Biochemist: The target is an ABM domain-containing protein from Pacificibacter: MKNIQIVETVTFRSFAGGNPQAVAQASNAMTPFLVRQTGFISRRLPVGDDGIWLDHVQWANMDAAQAAAKAISSAPKAETLLALIDIQSATMRHDTLINAQAT

The starting antibody Fv, numbered sequentially along each chain, is: VH: EVQLQQSGAELARPGASVKLSCKASGYEFTTLAMQWVKQRPGQGLEWIGAINEQLGFQRYIQNFKGKATLTADKSSSTAYMQLSSLASEDSAVYYCARRENNDTYGGFEYWGQGTSVTVSS VL: DIVMTQSPASLSMAIGEKVTIRCITSTDLRRSLNWYQQKPGEPPKLLISEANILHPGVPSRFSSSGYGTDFVFTIENMLSEDVADYYCLQRYHSSSTFGGGTKLEIK

Predicted starting complex, target first:
């Protein structure tokens, strides 16, 4: 049985106190937690001109994504990031990674 | 029209638990999120916390960590708050509230009618 | 948690007088502050968002100003229907906090 890689995408807006630098710093503080999660592959966090952030995380499989989602509530730095997120605006999806190209 | 309908009054004994509900209607959710507020008789408003069901995140003010537990059921559009280890200071009216979906910087425009909780020995 | 210090705790005013309520915060909120009115037996009602934006349907005698840590709420020409409790609320973080409230009465 092949492992099916998963892309987890969370979109959100930030509160007025969550200027881009503060959000970026809080997001970067999550890196030690994320790299220790079994199945973590990559993360990108772009923000659009419309103020919508897109947290893009690649996982080795759905089990890895789901395990990380359960663990994030106890992550040491999660509170700083969550304080900057308008959680009412936040949505999440999981998609099967069909093809990826990198240089 | 957005409406938040809360469950009926609760009478409980000290040490018990109660679970309050808040049903949202009048718009479609991509995710269920809700705020909760406490008001003791003759006292001011206290923000308790908020939940986003899809992300599994809850936020609590320090005084309510361990006292309140927020959950939600998107299929019934209902948010819940459980209060544990009830004591007399938990006797209050509890509100659910929510802001307009596309107005991140706005205030809580939508409020439930409140649920009275009375803790008596 | 962001501390919100609202003053005065109570205030008696005559009809037609100017009401002033202050909210001082422990953290620079920029403009992320709301004002609410609450009448007995009712849930709170949103009056002002983003420190100075009047919610639709709220009379123009209500206003607010401020930025950062010091915010002022004003009722010009008080009416008997303005008898209520008033609260500031910070919306700077996903964890909000209310001010202690101000009870407004007719003198």
């Amino acid at each position: 049985m092949k492992n099916i890689q998963i892309v987890e995408t969370v979109t959100f807006r930030s509160f007025a106190g969550g200027n881009p630098q503060a959000v970026a710093q809080a997001s970067n503080a999550m890196t030690p937690f994320l790299v220790r999660q079994t199945g973590f592959i990559s993360r990108r966090l772009p923000v659009g001109d419309d103020g919508i952030w897109l947290d893009h995380v690649q996982w080795a499989n759905m089990d890895a994504a789901q395990a990380a989602a359960k663990a994030i509530s106890s992550a040491p730095k999660a509170e700083t990031l969550l304080a900057l997120i308008d959680i009412q605006s936040a949505t999440m999806r999981h998609d099967t990674l069909i093809n990826a190209q990198a240089t | 029209e957005v409406q938040l309908q809360q469950s009926g009054a609760e009478l409980a004994r000290p040490g018990a638990s109660v679970k309050l509900s808040c049903k949202a209607s009048g718009y479609e959710f991509t995710t269920l999120a809700m705020q909760w507020v406490k008001q003791r008789p003759g006292q001011g408003l206290e923000w308790i916390g908020a939940i986003n069901e899809q992300l599994g995140f809850q936020r609590y003010i320090q005084n309510f960590k361990g006292k309140a537990t927020l959950t939600a059921d998107k299929s019934s559009s209902t948010a819940y708050m459980q209060l544990s280890s009830l004591a007399s200071e938990d006797s209050a009216v509890y509100y659910c509230a929510r802001r307009e979906n596309n107005d991140t910087y706005g205030g809580f425009e939508y409020w439930g009618q409140g649920t009275s909780v009375t803790v008596s020995s | 948690d962001i501390v919100m210090t609202q003053s005065p705790a109570s205030l008696s005013m005559a009809i037609g007088e100017k009401v002033t309520i202050r909210c001082i915060t422990s953290t620079d909120l920029r403009r992320s502050l709301n004002w609410y009115q609450q009448k007995p037996g009712e849930p709170p009602k949103l009056l002002i968002s983003e420190a100075n934006i009047l919610h639709p349907g709220v009379p123009s005698r209500f206003s607010s100003s401020g930025y950062g840590t010091d915010f002022v709420f004003t009722i010009e020409n008080m009416l008997s229907e303005d008898v209520a409790d008033y609260y500031c609320l910070q919306r700077y973080h996903s964890s909000s906090t209310f001010g202690g409230g101000t009870k407004l009465e007719i003198k």

Structural biologist: All structures and binding outcomes here are computational estimates, and none has been measured.

Biochemist: The first step is light His93Thr, in CDR-L3. What does it do?

Structural biologist: The histidine rests against target Ala83. With threonine the modelled interface improves, making this the parent sequence. Thr93 only grazes target Phe15, while heavy Arg59 shifts from target Leu82 to Ile87. These contacts don't clearly explain the gain.

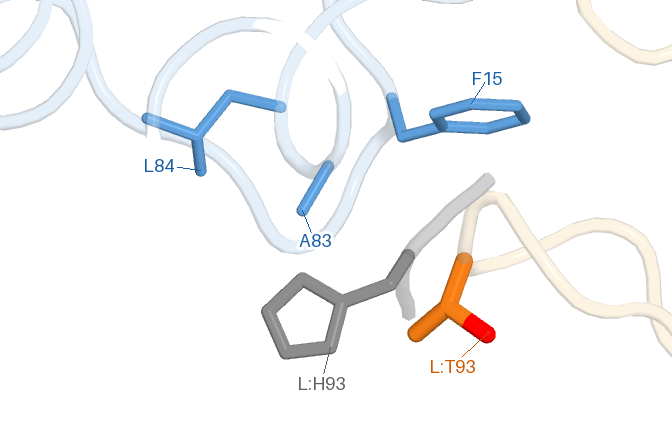
Light His93Thr near target Phe15, Ala83 and Leu84, with the old side chain gray, the new one orange and the target blue. These views use one predicted model apiece and draw its polar contacts as dashes; a bond that most other predictions lack is treated as absent in the text.

Biochemist: What about heavy Phe57Trp/Gly106Asn with light Arg91Tyr?

Structural biologist: Phe57, in CDR-H2, contacts target Ile72 and Leu82. Gly106, in CDR-H3, has no steady contact, and Arg91, in CDR-L3, skims target Phe15, Asp86 and Gln88. Predicted binding is essentially unchanged, so the parent stays. Trp57 spreads across target Val10, Leu82, Ile85, Ile87 and Ala90, but heavy Thr104 loses target Asp86. The effects may cancel.

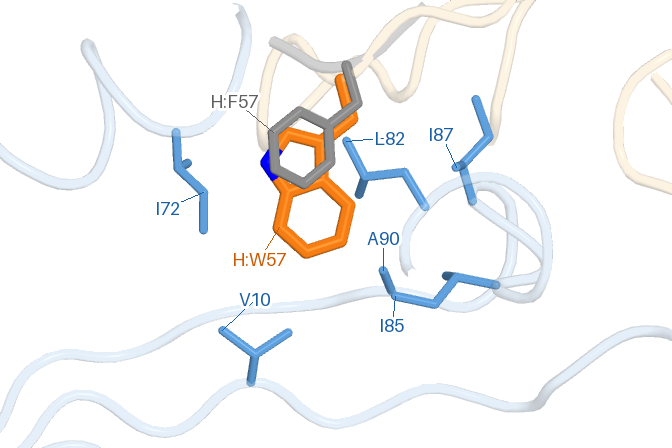
Heavy Phe57Trp with target Val10, Ile72, Leu82, Ile85, Ile87 and Ala90.

Biochemist: And Phe57Trp within heavy Phe57Trp/Gln58Ile/Arg59Ile?

Structural biologist: Next to Phe57, Gln58 brushes target Ile87, while Arg59 forms a salt bridge with target Glu79 and touches Ala83 and Ile87. This variant ranks higher and becomes the parent. Trp57 covers the same hydrophobic patch, Ile59 meets target Leu82 and Ile87, Ile58 stays peripheral, and heavy framework Lys65 takes over Glu79. Burying nonpolar surface while retaining a salt bridge probably helps, though no substitution earns sole credit.

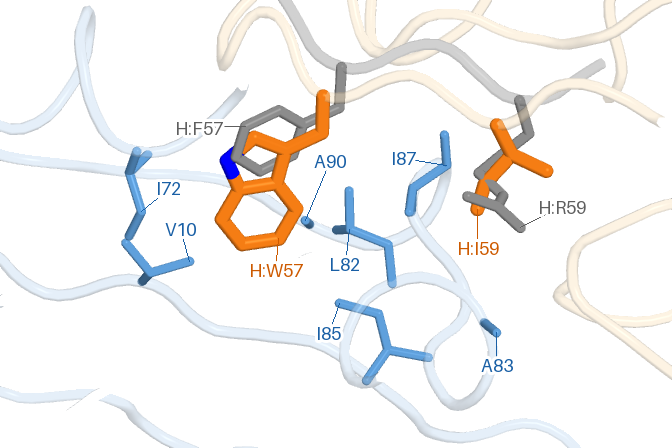
Heavy Phe57Trp/Arg59Ile around target Val10, Leu82, Ile85 and Ile87.

Biochemist: How does heavy Ala33Asn/Gln35Ser/Asn52Ile fare?

Structural biologist: In CDR-H1, Ala33 touches target Gln88 and Gln35 hardly reaches it. Asn52, in CDR-H2, lies against target Ile87 and hydrogen-bonds to the backbone of Ile87 and Ala90. The modelled interface deteriorates. Asn33 and Ser35 add hydrogen bonds, but Ile52's side chain can make none, and heavy Gln54 loses its bond to target Met92. The new bonds apparently don't compensate.

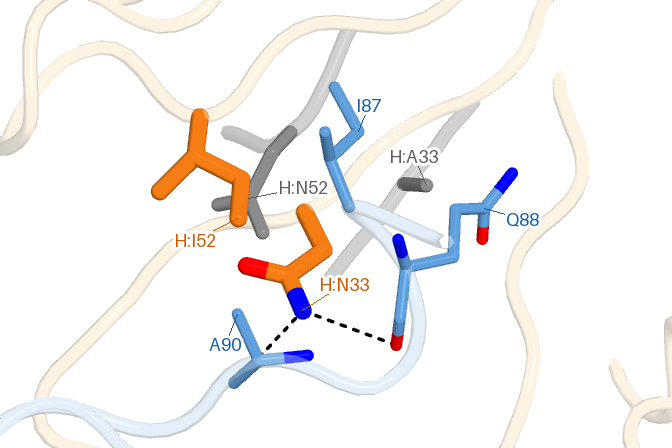
Heavy Ala33Asn/Asn52Ile beside target Ile87, Gln88 and Ala90.

Biochemist: What happens with heavy Leu32Met/Ala50Gln/Leu55Phe?

Structural biologist: Leu32, in CDR-H1, contacts target Gln88. In CDR-H2, Ala50 grazes target Ile87 and Leu55 sits on Ala90 and Met92. The variant ranks far lower. Gln50 presses against Ile87 and Phe55 adds target Thr91, yet heavy Asn52 and Gln54 lose their bonds to the backbone of Ala90 and Met92. Extra bulk may displace the loop.

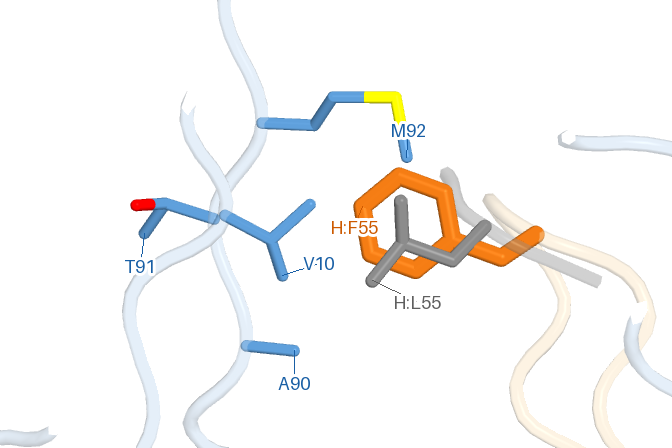
Heavy Leu55Phe with target Val10, Ala90, Thr91 and Met92.

Biochemist: Next is heavy Thr104Ser with light Arg91Leu/Thr93Leu.

Structural biologist: Thr104, in CDR-H3, touches target Phe15 and hydrogen-bonds to Asp86, while both light residues skim Phe15. Predicted binding is reduced. Ser104 bonds to target Arg13 instead, and the leucines add no real contact. Losing the threonine's interactions may contribute.

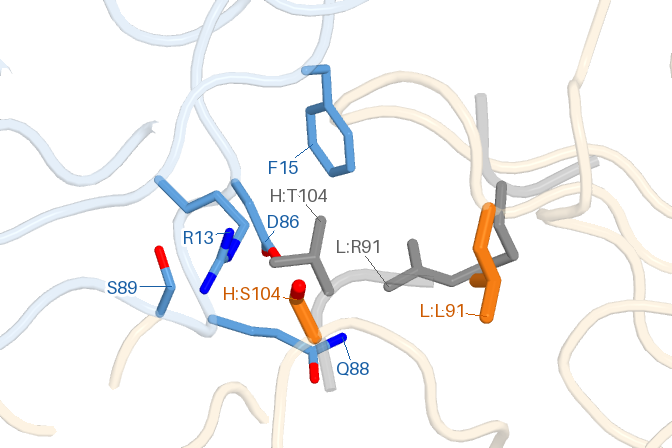
Heavy Thr104Ser and light Arg91Leu near target Arg13, Phe15 and Asp86.

Biochemist: What does heavy Gly106Asn do alone?

Structural biologist: The glycine has no stable target contact. Replacing it is computed to be unfavorable. Asn106 makes none either, but heavy Thr104 lets go of target Phe15 and Asp86. Glycine may permit a loop shape that asparagine disturbs, which could have masked a gain in the second step.

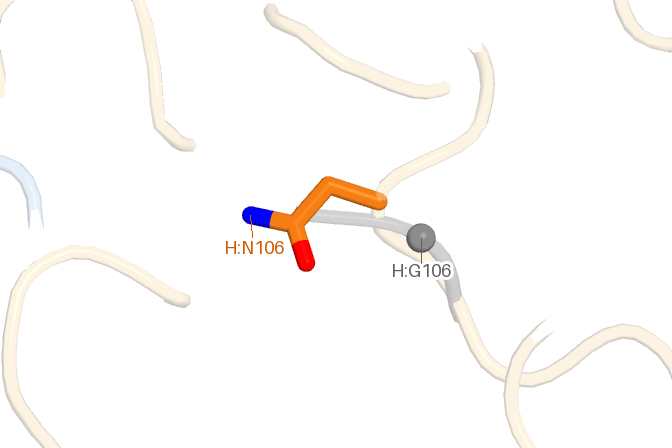
Heavy Gly106Asn, with no target residue close enough to draw.

Biochemist: And heavy Asn52Asp?

Structural biologist: Asn52 bonds to the target backbone at Ile87 and Ala90. This step ranks far worse. Asp52 loses those bonds and scarcely reaches Ile87. Aspartate is similar in size, but it lacks the amide's hydrogen-bond donor and probably places a negative charge near backbone carbonyls.

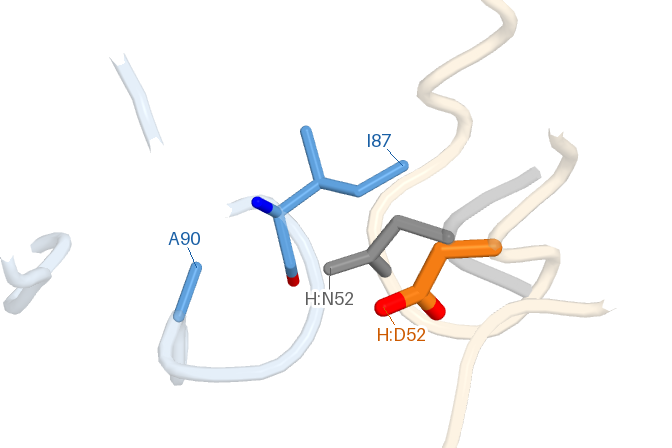
Heavy Asn52Asp beside target Ile87 and Ala90.

Biochemist: How about heavy Ala50Val/Ile59Leu with light Tyr92Met?

Structural biologist: Ala50 brushes target Ile87, Ile59 contacts Leu82 and Ile87, and Tyr92, in CDR-L3, lies over target Ala16 and Gly17. The ranking holds about level, and the parent is kept. Leu59 trades Leu82 for Ala83, while Val50 and Met92 keep the old contacts. These nonpolar replacements seem to do equivalent work.

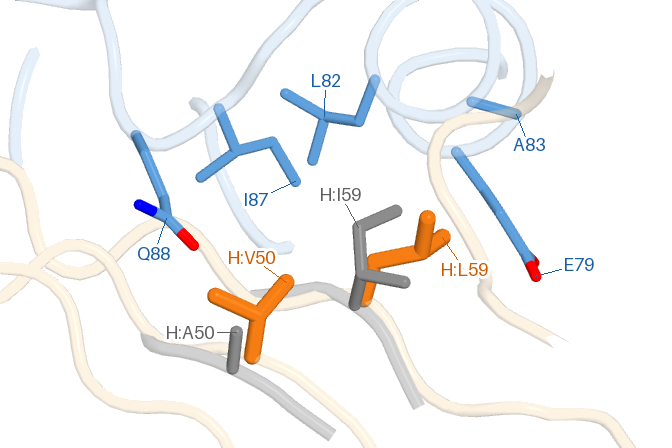
Heavy Ala50Val/Ile59Leu near target Leu82, Ala83 and Ile87.

Biochemist: What comes of heavy Ala33Ser?

Structural biologist: Ala33 sits against target Gln88. Predicted binding is about the same, so alanine stays. Ser33 gains a hydrogen bond to Gln88 as heavy Arg99 loses its own, plausibly an even exchange.

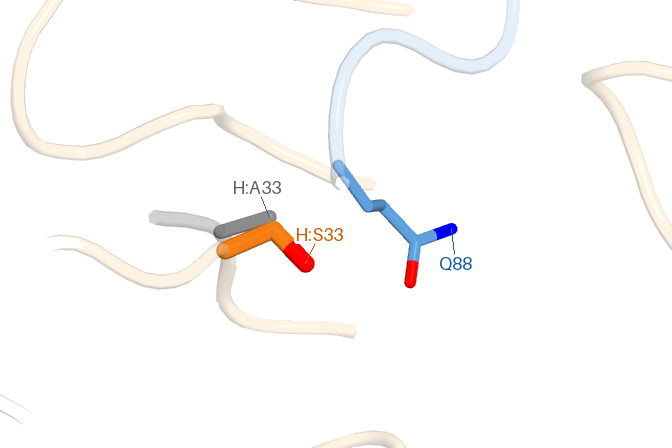
Heavy Ala33Ser beside target Gln88.

Biochemist: Take heavy Asn52Lys/Thr104Lys with light Tyr92Leu.

Structural biologist: Asn52 holds the target backbone at Ile87 and Ala90, Thr104 contacts Phe15 and Asp86, and Tyr92 covers Ala16 and Gly17. The modelled interface deteriorates sharply. Lys52 still bonds to the backbone, but Lys104 has no steady contact and Leu92 only faint ones. Those losses, or the cost of burying lysine, could be responsible.

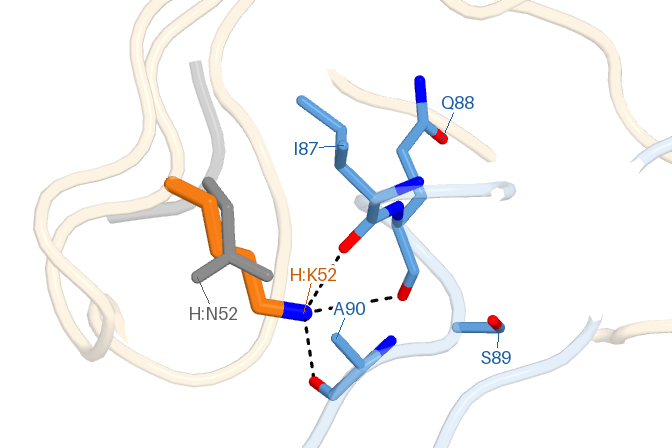
Heavy Asn52Lys with target Ile87, Gln88, Ser89 and Ala90.

Biochemist: What about heavy Arg99Gln, in CDR-H3?

Structural biologist: Arg99 forms a salt bridge with target Asp86 and a hydrogen bond to Gln88. The substitution ranks lower. Gln99 merely rests against Gln88. The salt bridge is the likelier cause, since other steps lose that hydrogen bond without penalty.

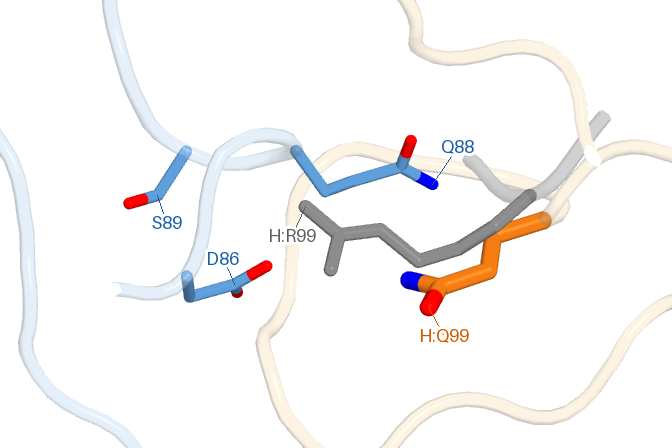
Heavy Arg99Gln near target Asp86, Gln88 and Ser89.

Biochemist: And light Ser94Arg, in CDR-L3?

Structural biologist: Ser94 nestles against target Phe15 and Ala83, bonding to the backbone of Leu82 and Ala83. Predicted binding is greatly reduced. Arg94 still touches Phe15 and Ala83, but the bonds vanish, as does the bridge from heavy Lys65 to target Glu79. The site seems too tight for a long, charged side chain.

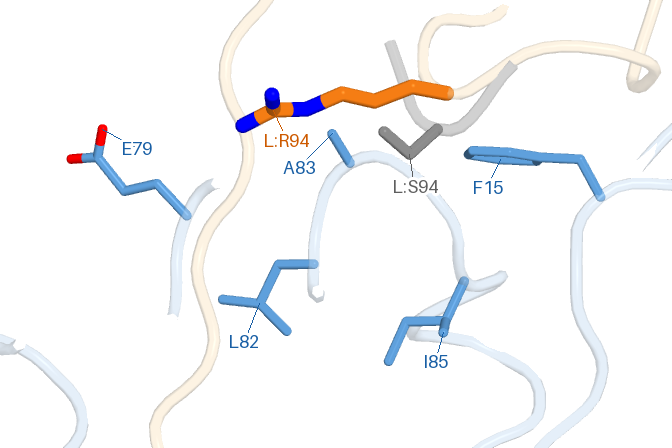
Light Ser94Arg among target Phe15, Glu79, Leu82 and Ala83.

Biochemist: How does heavy Asn52Val/Gln54Trp with light Arg30Phe do?

Structural biologist: Asn52 and its CDR-H2 neighbor Gln54 bond to the target backbone, Gln54 at Met92. Arg30, in CDR-L1, grazes target Ala16. The variant ranks far lower. Its binding geometry can't be predicted reliably, so new contacts are unknown and blaming lost hydrogen bonds is only a guess.

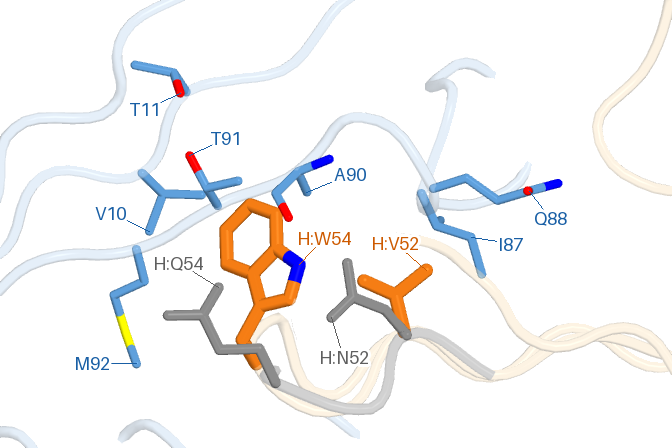
Heavy Asn52Val/Gln54Trp, overlaid on the parent's pose, near target Ile87, Ala90 and Met92.

Biochemist: Then heavy Ile59Leu/Tyr105Ile with light Ser94Pro?

Structural biologist: Ile59 contacts target Leu82 and Ile87, and Ser94 bonds to the backbone of Leu82 and Ala83. Tyr105, in CDR-H3, touches target Phe15 and bonds to Ala16's backbone. The ranking hardly moves, leaving the parent in place. Leu59 shifts to Ala83, Ile105 keeps only Phe15, and heavy Thr104 disengages. Pro94 fits against target Phe15, Ala83 and Leu84, suggesting that compact packing can stand in for serine's bonds.

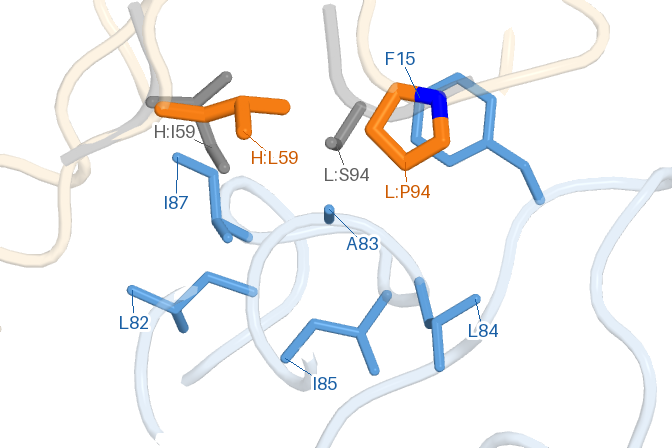
Light Ser94Pro and heavy Ile59Leu near target Phe15, Ala83 and Leu84.

Biochemist: What about heavy Tyr105Trp with light Tyr92Thr/Ser94Trp?

Structural biologist: The tyrosines cover the target's Phe15 to Gly17 loop, and Ser94 tucks in by Ala83. This is computed to be strongly unfavorable. Trp105 keeps only Phe15, Thr92 skims the loop, and Trp94 touches Phe15 and Ala83 without the backbone bonds. Crowding at light 94 would fit the arginine result, though it isn't isolated here.

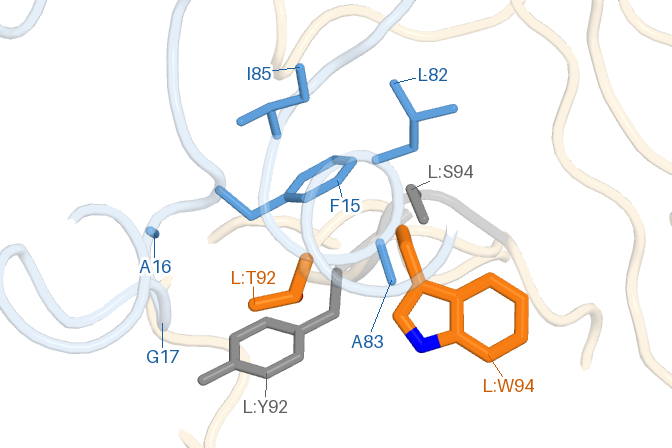
Light Tyr92Thr/Ser94Trp near target Phe15, Ala16, Gly17 and Ala83.

Biochemist: And heavy Leu32Lys/Asn52Tyr/Tyr105Ser?

Structural biologist: Leu32 contacts target Gln88, Asn52 bonds to the backbone of Ile87 and Ala90, and Tyr105 lies on Phe15 and Ala16. The modelled interface improves, giving a new parent. Tyr52 lies across Ile87, Gln88 and Ala90 while retaining a bond to Ala90's backbone, and heavy Ala33 gains a backbone bond to Gln88. Lys32 and Ser105 make little or no contact. Tyrosine's blend of packing and hydrogen bonding is a plausible cause, but it isn't tested alone.

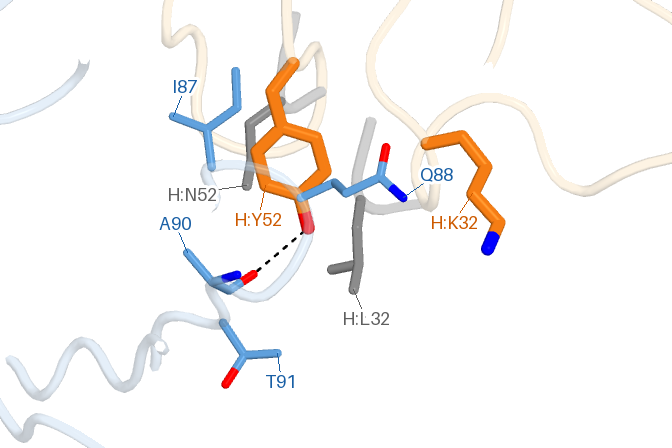
Heavy Leu32Lys/Asn52Tyr beside target Ile87, Gln88, Ala90 and Thr91.

Biochemist: Which design is best overall?

Structural biologist: That one, carrying heavy Leu32Lys/Asn52Tyr/Phe57Trp/Gln58Ile/Arg59Ile/Tyr105Ser and light His93Thr. It ranks far higher than the start, with a confidently predicted interface: VH: EVQLQQSGAELARPGASVKLSCKASGYEFTTKAMQWVKQRPGQGLEWIGAIYEQLGWIIYIQNFKGKATLTADKSSSTAYMQLSSLASEDSAVYYCARRENNDTSGGFEYWGQGTSVTVSS VL: DIVMTQSPASLSMAIGEKVTIRCITSTDLRRSLNWYQQKPGEPPKLLISEANILHPGVPSRFSSSGYGTDFVFTIENMLSEDVADYYCLQRYTSSSTFGGGTKLEIK

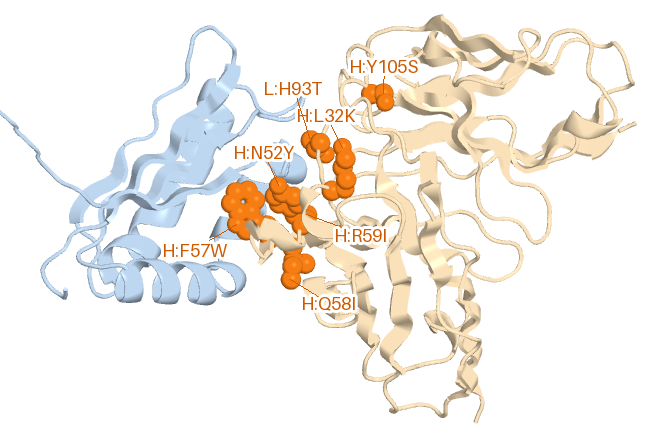
The final complex, target pale blue and binder pale orange, with side chains that differ from the start as orange spheres.

Biochemist: So what does this target want from a binder?

Structural biologist: The predictions favor hydrophobic coverage of target Val10, Leu82, Ile85, Ile87 and Ala90, here by tryptophan at heavy 57 and an aliphatic residue at heavy 59. At heavy 52 they favor an uncharged hydrogen-bond donor, tyrosine or asparagine, facing the target backbone. Heavy Arg99 should pair with target Asp86, and heavy Lys65 can serve Glu79. Light 94 suits compact serine or proline beside target Ala83, while light 92 suits tyrosine or methionine over Ala16 and Gly17.

They disfavor aspartate at heavy 52, bulk at light 94, removing heavy Arg99's charge and replacing heavy Gly106 with asparagine. Enlarging heavy 50 and 55 together also looks risky, though that evidence comes from a combined step.